Student: What is the target, and how does the starting design sit on it?

The target is a Leptospira response regulator receiver domain protein: MNQTTLPNLLILDDEEEIAGILGDLARQCGFEVTITHEAGVFFERLNEKTQYIILDLMIPDVDGVDVLRMLSGKKFSISVILISGADRRVLQSAEALAIQYGLKISGVLEKPIRIREYQKLLTGLISEQKTNLLILLHPGKE

The starting design is a 79-residue minibinder: MSKEKFEKAKKAAKELTDDPEEYEELLKLAEKYDRKELVRILKKKFPGDEIDIAGNYIYIRTKDGNIYYVPTPYKKDDQ

Here is the predicted structure of the unmutated complex.
């Protein structure tokens, strides 16, 4: 019986091959990964266990900004990684809006994505989570 | 794998690359050689590196930490 709980990552990207590679790499980094290709399914799979989201802003069935707005209405604490193959201005606007909504942006990646940068981002998130646990266990070193 | 699947895999993998120039060279090898020969060539090019099959791709992790997803060649089905 493993007691290790892997951080939960939920991916929304309609490009199946890209989402598959992103998921495979995230599992190698130590994430429990759920991949979705449509916003409806994405929101069905989103729950209190979801800690991280990868969101491709360029999905055909919904505006990525609408996904961000709907996320801001949730009561979970979620870290969002934005991915875009679109115009840099669109990505910058979405990041700014997400911050205005009070969402935590843990990363912003422009396609084509350097796999080493993606992996560094993900391993950094795991390390940050481990550090936060240590702080909770040893609060207020004076 | 079919030519159509190879082109779809190539399109996707170009969105995820650590070294665009080296990746283009790897793609040229994938277009030229069948899977068995390609794996042999890649093992010579990346000695001691992790090379494995991942779905429609040959996965490579180099000693330097670079990762490549090289589309599995289709030529066996083309001729």
């Amino acid at each position: 019986m493993n007691q290790t709980t892997l951080p939960n990552l939920l991916i929304l990207d309609d490009e199946e091959e890209i989402a598959g590679i992103l998921g495979d790499l995230a599992r190698q980094c130590g994430f429990e990964v759920t991949i979705t290709h449509e916003a409806g399914v994405f929101f069905e799979r989103l729950n209190e266990k979801t800690q991280y989201i990868i969101l491709d802003l360029m999905i055909p069935d919904v505006d990525g900004v609408d996904v961000l707005r709907m996320l801001s209405g949730k009561k979970f604490s979620i870290s969002v990684i934005l991915i875009s193959g679109a115009d840099r201005r669109v990505l910058q606007s979405a990041e700014a809006l997400a911050i205005q909504y009070g969402l935590k942006i843990s990363g912003v990646l422009e396609k084509p994505i350097r796999i080493r940068e993606y992996q560094k981002l993900l391993t950094g998130l795991i390390s940050e989570q481990k550090t936060n646990l240590l702080i909770l266990l040893h609060p207020g070193k004076e | 794998m079919s030519k159509e699947k190879f082109e779809k895999a190539k399109k996707a993998a170009k969105e995820l690359t650590d070294d665009p120039e080296e990746y283009e060279e790897l793609l040229k090898l994938a277009e030229k050689y069948d899977r068995k020969e390609l794996v042999r060539i890649l093992k010579k090019k990346f000695p001691g590196d992790e090379i494995d099959i991942a779905g429609n791709y040959i996965y490579i992790r180099t000693k330097d930490g670079n990762i490549y997803y090289v589309p599995t060649p289709y030529k066996k089905d083309d001729q």

Tutor: All structures and outcomes here are computed, with no experimental check. The binder's Leu16 lies among the target's Ile18, Ile21, Leu22, Ile113 and Ile115. Binder Glu15 and Thr17 form backbone hydrogen bonds with target Ile113, and binder Asp18 bonds to the backbone of target Ile115 and Arg116. From the binder's strands, Tyr57, Ile67 and Tyr69 cover more nonpolar surface.

Student: What happens with Y57F and R61Y in the binder?

Tutor: This mutant is expected to be a weaker binder than the start. Tyr57 lay against target Ile21, and Arg61 hydrogen-bonded to target Gln28. The mutant has no reliable placement, and the two effects can't be separated.

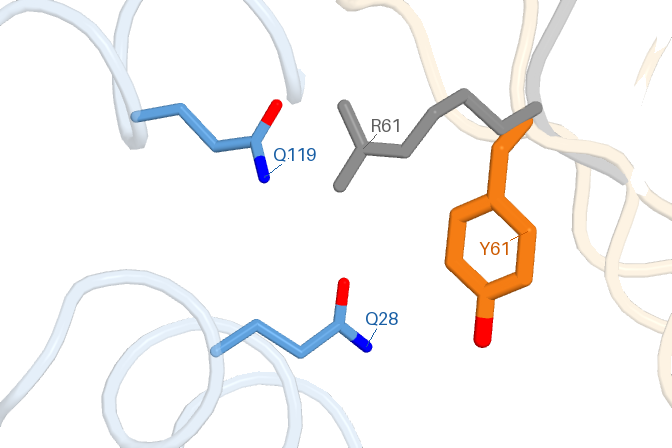
R61Y near target Gln28 and Gln119, overlaid on the earlier pose, with the old side chain gray, the new orange and target residues blue. Each close-up shows one of several predicted models, with close polar atoms joined by dashes; a bond that most other predictions lack is treated as absent in the text.

Student: And E15K with T17I?

Tutor: A much weaker binder is expected. Both original residues made backbone bonds with target Ile113, and the prediction no longer settles on a binding mode.

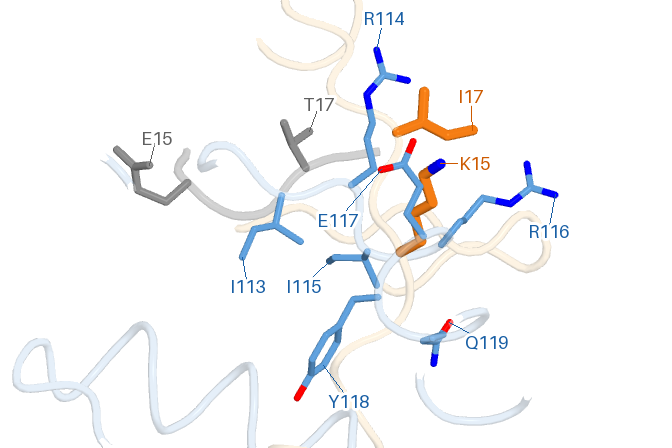
E15K and T17I, overlaid on the earlier pose, with target Ile113 through Gln119.

Student: What about E15K alone?

Tutor: It too is expected to bind far more weakly, so this mutation suffices for a large loss. Glu15 touched target Ile18 and Lys111. The mutant's placement is uncertain, but lysine may be repelled by Lys111.

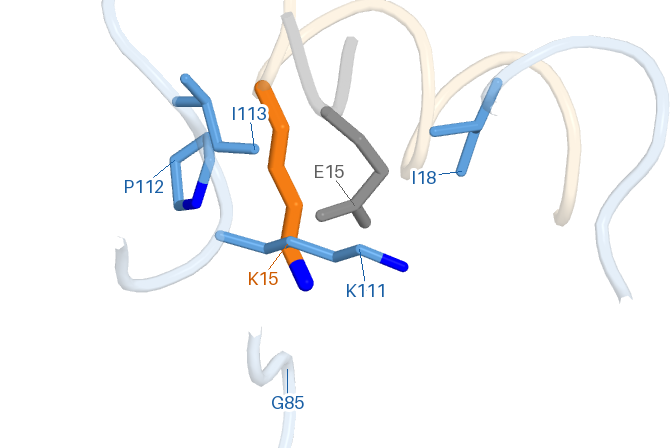
E15K, overlaid on the earlier pose, near target Ile18, Lys111 and Ile113.

Student: How does L16F fare?

Tutor: It is expected to be a stronger binder and becomes the running best. Phenylalanine meets the same nonpolar target residues as leucine did, perhaps fitting them more closely.

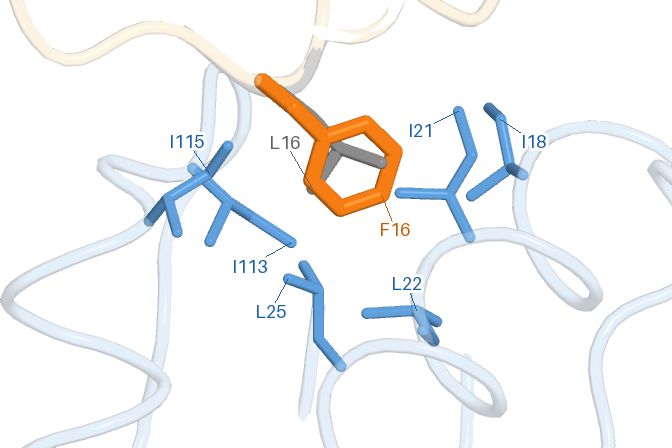
L16F among target Ile18, Ile21, Leu22, Leu25, Ile113 and Ile115.

Student: What do F16W and Y57L do to that design?

Tutor: Expect a much weaker binder, with no dependable pose. Tryptophan may overfill the patch Phe16 occupied, while leucine cannot keep Tyr57's hydrogen bond to target Glu17. Either could matter.

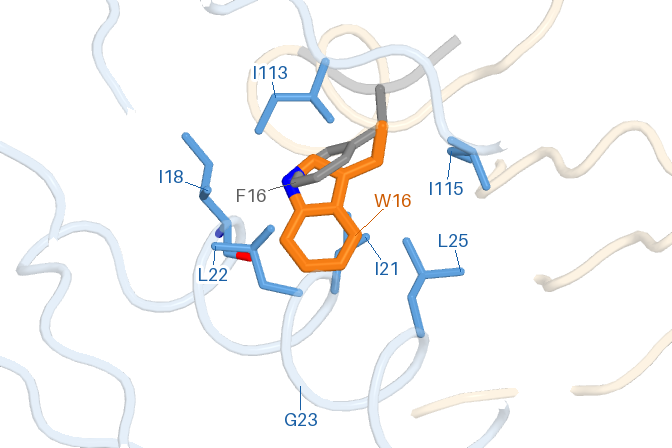
F16W, overlaid on the earlier pose, near target Ile18, Ile21, Leu22 and Ile115.

Student: And F16I?

Tutor: It is expected to bind about equally well, so Phe16 stays. Isoleucine loses touch with target Ile113 but keeps the other neighbours, and binder Lys11 gains a salt bridge to target Glu15. An aromatic ring seems optional here.

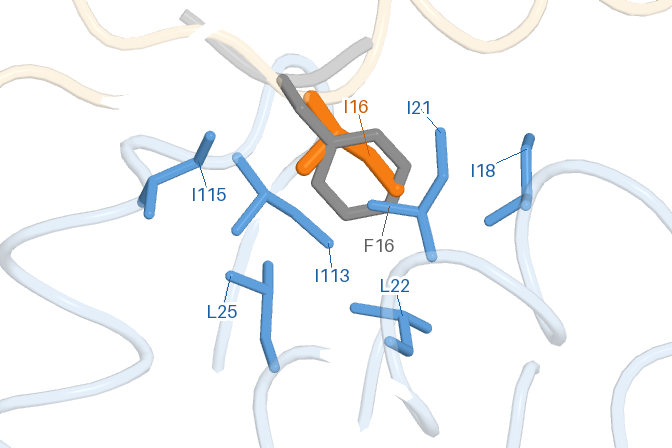
F16I among target Ile18, Ile21, Leu22, Leu25, Ile113 and Ile115.

Student: What about A9R with E15D?

Tutor: Predicted binding is far weaker, and the pose is unresolved. Ala9 only grazed target Glu17. Aspartate keeps binder Glu15's charge but may be too short to reach target Ile18, though arginine could equally be responsible.

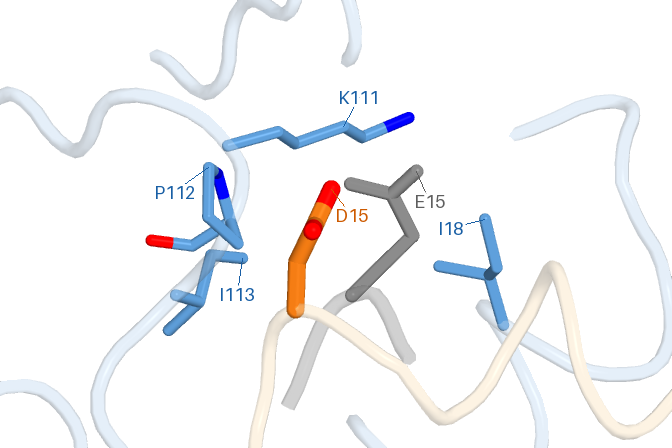
E15D, overlaid on the earlier pose, near target Ile18, Lys111, Pro112 and Ile113.

Student: What does D18W do?

Tutor: It yields what should be a much weaker binder, with no trustworthy placement. Asp18 formed a salt bridge with target Arg116 and hydrogen bonds to the backbone of Ile115 and Arg116. A bulky indole presumably can't replace that small carboxylate.

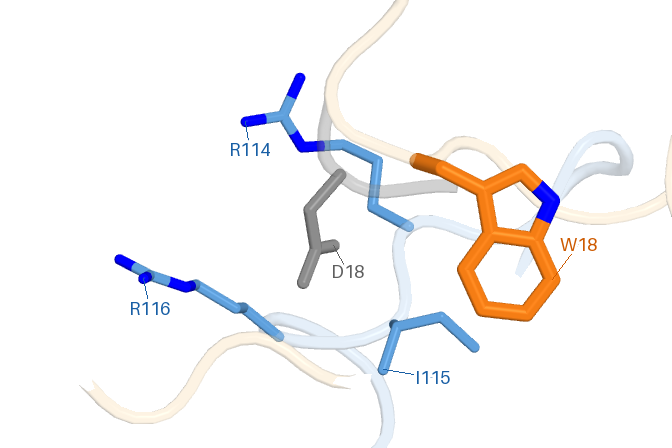
D18W beside target Arg114, Ile115 and Arg116.

Student: And A9K?

Tutor: This mutant is expected to be a far weaker binder, and its position is uncertain. Ala9's faint contact with target Glu17 doesn't explain that, since lysine might have paired with the acid.

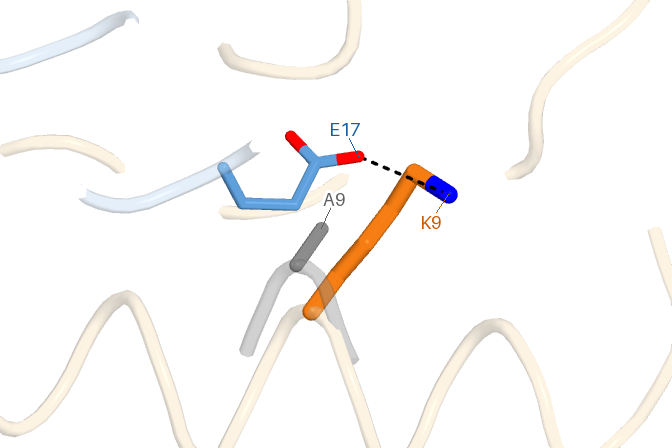
A9K near target Glu17.

Student: How about E15Q with Y57F?

Tutor: Together they give an expected stronger binder, the new running best. Gln15 keeps the contact with target Ile18 and the backbone bond to Ile113, but leaves Lys111. Phe57 lies against target Glu17 and Ile21, without tyrosine's hydrogen bond. Binder Asp18 also gains contact with target Arg114. Neither mutation can take sole credit.

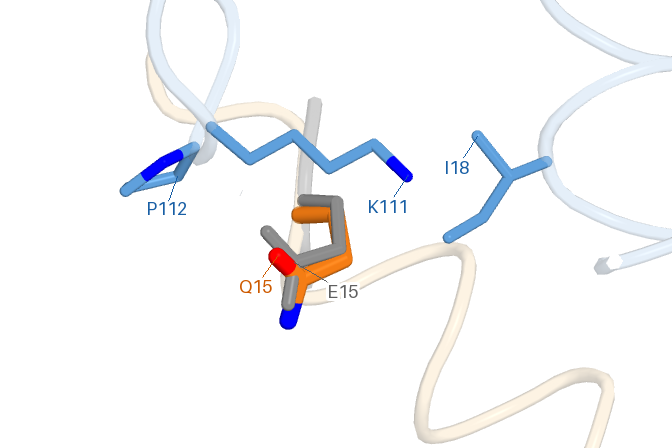
E15Q near target Ile18, Lys111 and Pro112.

Student: What happens with T17Y?

Tutor: The expectation is much weaker binding. Thr17 rested against target Pro112 while bonding to Ile113's backbone. No convincing pose emerges, perhaps because the ring crowds this close approach.

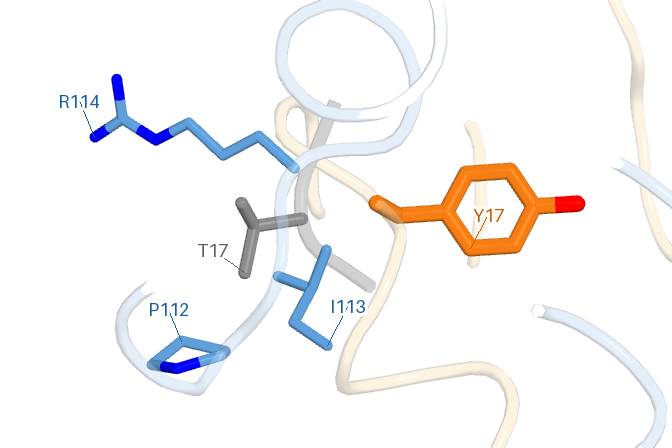
T17Y beside target Pro112, Ile113 and Arg114.

Student: And T17N?

Tutor: This one is expected to be a stronger binder and takes over as the running best. Asparagine keeps threonine's contacts and adds a hydrogen bond from its backbone to target Arg114, while binder Phe16 now reaches target Leu25. The loop may be seated better.

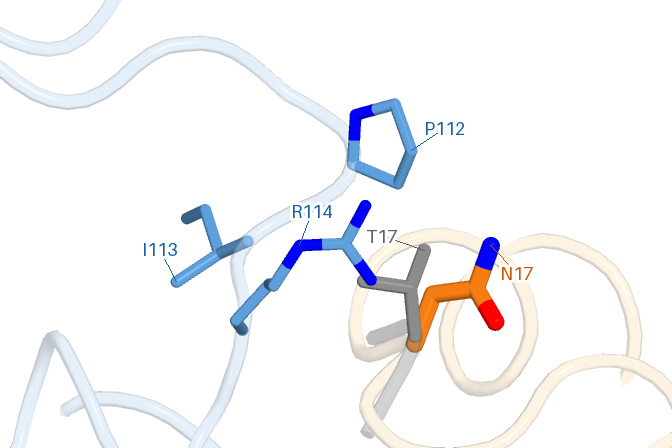
T17N beside target Pro112, Ile113 and Arg114.

Student: What about D18I with Y69W?

Tutor: A far weaker binder is predicted, without a settled pose. Isoleucine lacks the carboxylate with which Asp18 bonded to the target's backbone. Tryptophan replaces a tyrosine that hydrogen-bonded to target Asp24 and covered Ile21, Leu25 and Ile115. Either change could be costly.

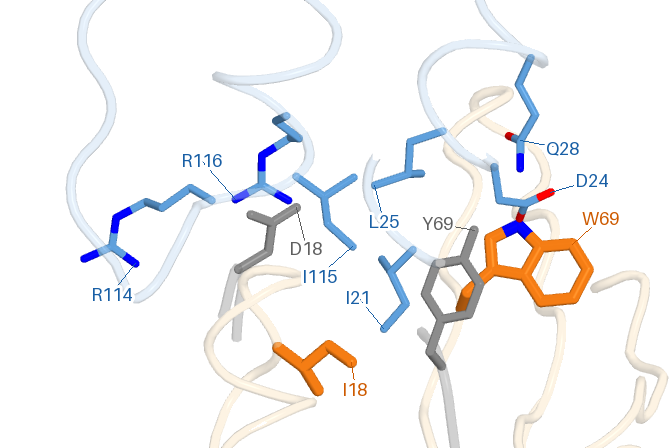
Y69W and D18I, overlaid on the earlier pose, with target Ile21, Asp24, Leu25 and Arg114 through Arg116.

Student: And Q15E with N17S?

Tutor: The pair is expected to weaken binding greatly. Binder Glu15 keeps the backbone bond to target Ile113 but loses Ile18, and Ser17 only brushes target Ile113 and Arg114, without asparagine's bonds. Binder Phe16 also leaves target Leu25. A new hydrogen bond from binder Arg61 to target Gln28 apparently doesn't compensate.

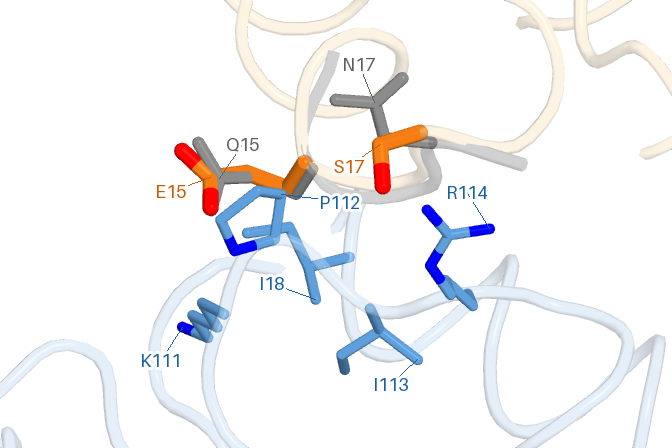
Q15E and N17S near target Ile18 and Lys111 through Arg114.

Student: What does Q15W do?

Tutor: It is expected to be a much weaker binder. Tryptophan keeps glutamine's contacts and adds target Lys111 and Pro112, but binder Asn17 loses its backbone bond to target Ile113. The extra bulk may displace the loop.

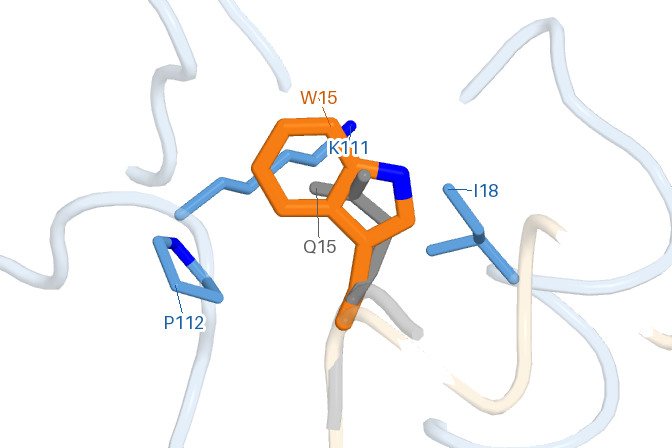
Q15W near target Ile18, Lys111 and Pro112.

Student: How do K8H and A12H fare?

Tutor: Modelled binding drops sharply, with no clear pose. Lys8 scarcely reached target Glu17, whereas Ala12 sat against target Glu17 and Ile18. Histidine may not fit there, though neither mutation is isolated.

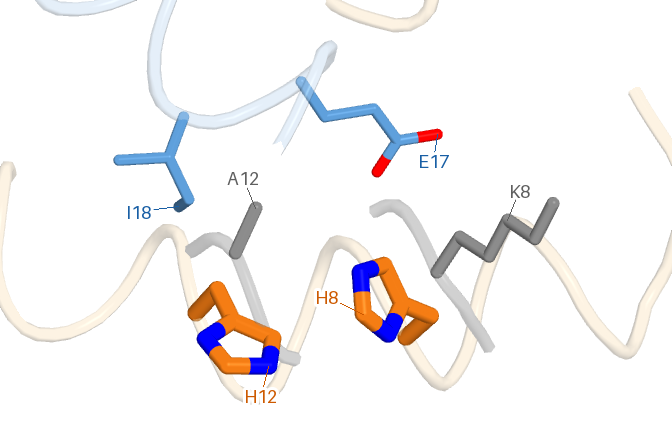
K8H and A12H near target Glu17 and Ile18.

Student: And A9H with K11M?

Tutor: This mutant should also be a far weaker binder, and it can't be placed reliably. Methionine cannot keep Lys11's salt bridge to target Glu15. Histidine also enlarges position 9, near target Glu17, as lysine and arginine did, so space there may be limited.

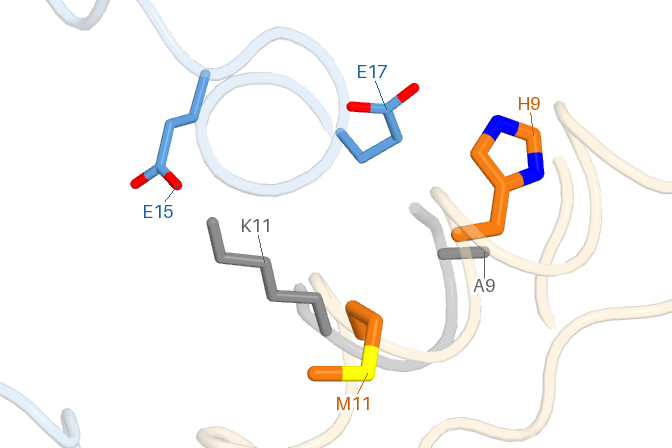
A9H and K11M near target Glu15 and Glu17.

Student: What about F16V with A54K?

Tutor: We expect a stronger binder, and it becomes the running best. Valine keeps only target Ile21 and Leu22 from phenylalanine's neighbours, and binder Asp18 leaves target Arg114. But where Ala54 had no steady contact, Lys54 forms a salt bridge with target Asp24. That plausibly helps, though the mutations appear only together.

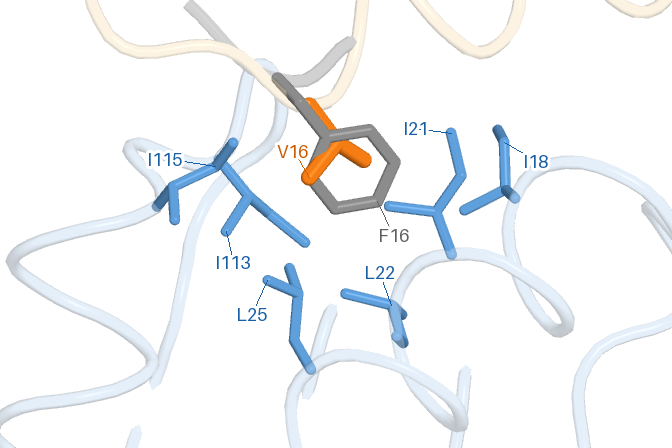
F16V among target Ile18, Ile21, Leu22, Leu25, Ile113 and Ile115.

Student: And V16F with R61T?

Tutor: The result is expected to be a much weaker binder, with an undetermined pose. Val16 touched target Ile21 and Leu22, and Arg61 only skimmed target Gln28. Phenylalanine was favored earlier, so the cause may be threonine or the changed surroundings; the contacts don't say.

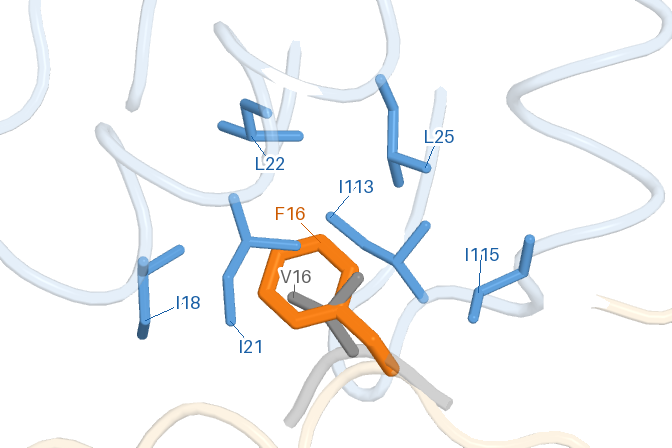
V16F, overlaid on the earlier pose, near target Ile18, Ile21, Leu22 and Ile115.

Student: Which design is best overall?

Tutor: The one carrying E15Q, L16V, T17N, A54K and Y57F. It is expected to be a far stronger binder than the start, with a confidently predicted interface.

Its sequence is: MSKEKFEKAKKAAKQVNDDPEEYEELLKLAEKYDRKELVRILKKKFPGDEIDIKGNFIYIRTKDGNIYYVPTPYKKDDQ

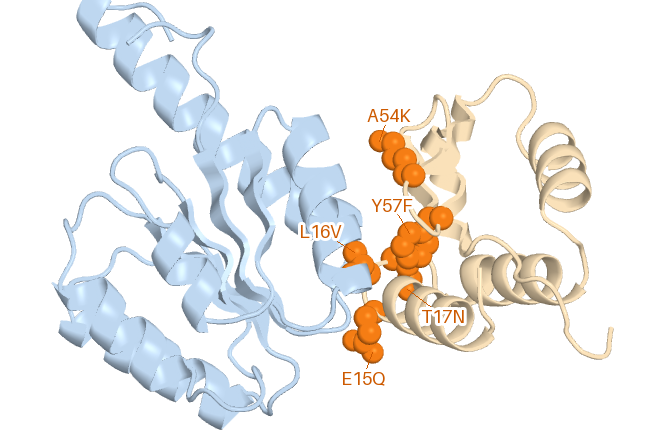
The final complex, with the target pale blue, the binder pale orange and side chains that differ from the start as orange spheres.

Student: So what does this target want from a binder?

Tutor: The predictions favor a close approach of binder residues 15 to 18 to target Ile113 through Arg116, held by hydrogen bonds involving the backbone. They favor glutamine at 15, asparagine at 17 and aspartate at 18. Position 16 suits a nonpolar side chain facing target Ile21 and Leu22: valine, isoleucine or phenylalanine, depending on context.

In the best design, binder Ala12, Phe57, Ile67 and Tyr69 cover the surrounding nonpolar surface. Polar partners line the rim: binder Lys11 with target Glu15, Asn56 with target Glu17, Lys54 and Tyr69 with target Asp24, and Tyr59 with target Gln28.

The predictions argue against lysine at 9 or 15, tryptophan at 15 or 18, and tyrosine at 17. Enlarging Ala12, putting tryptophan at 16 or 69, and replacing Arg61 also look unfavorable, though those appear only in double mutants.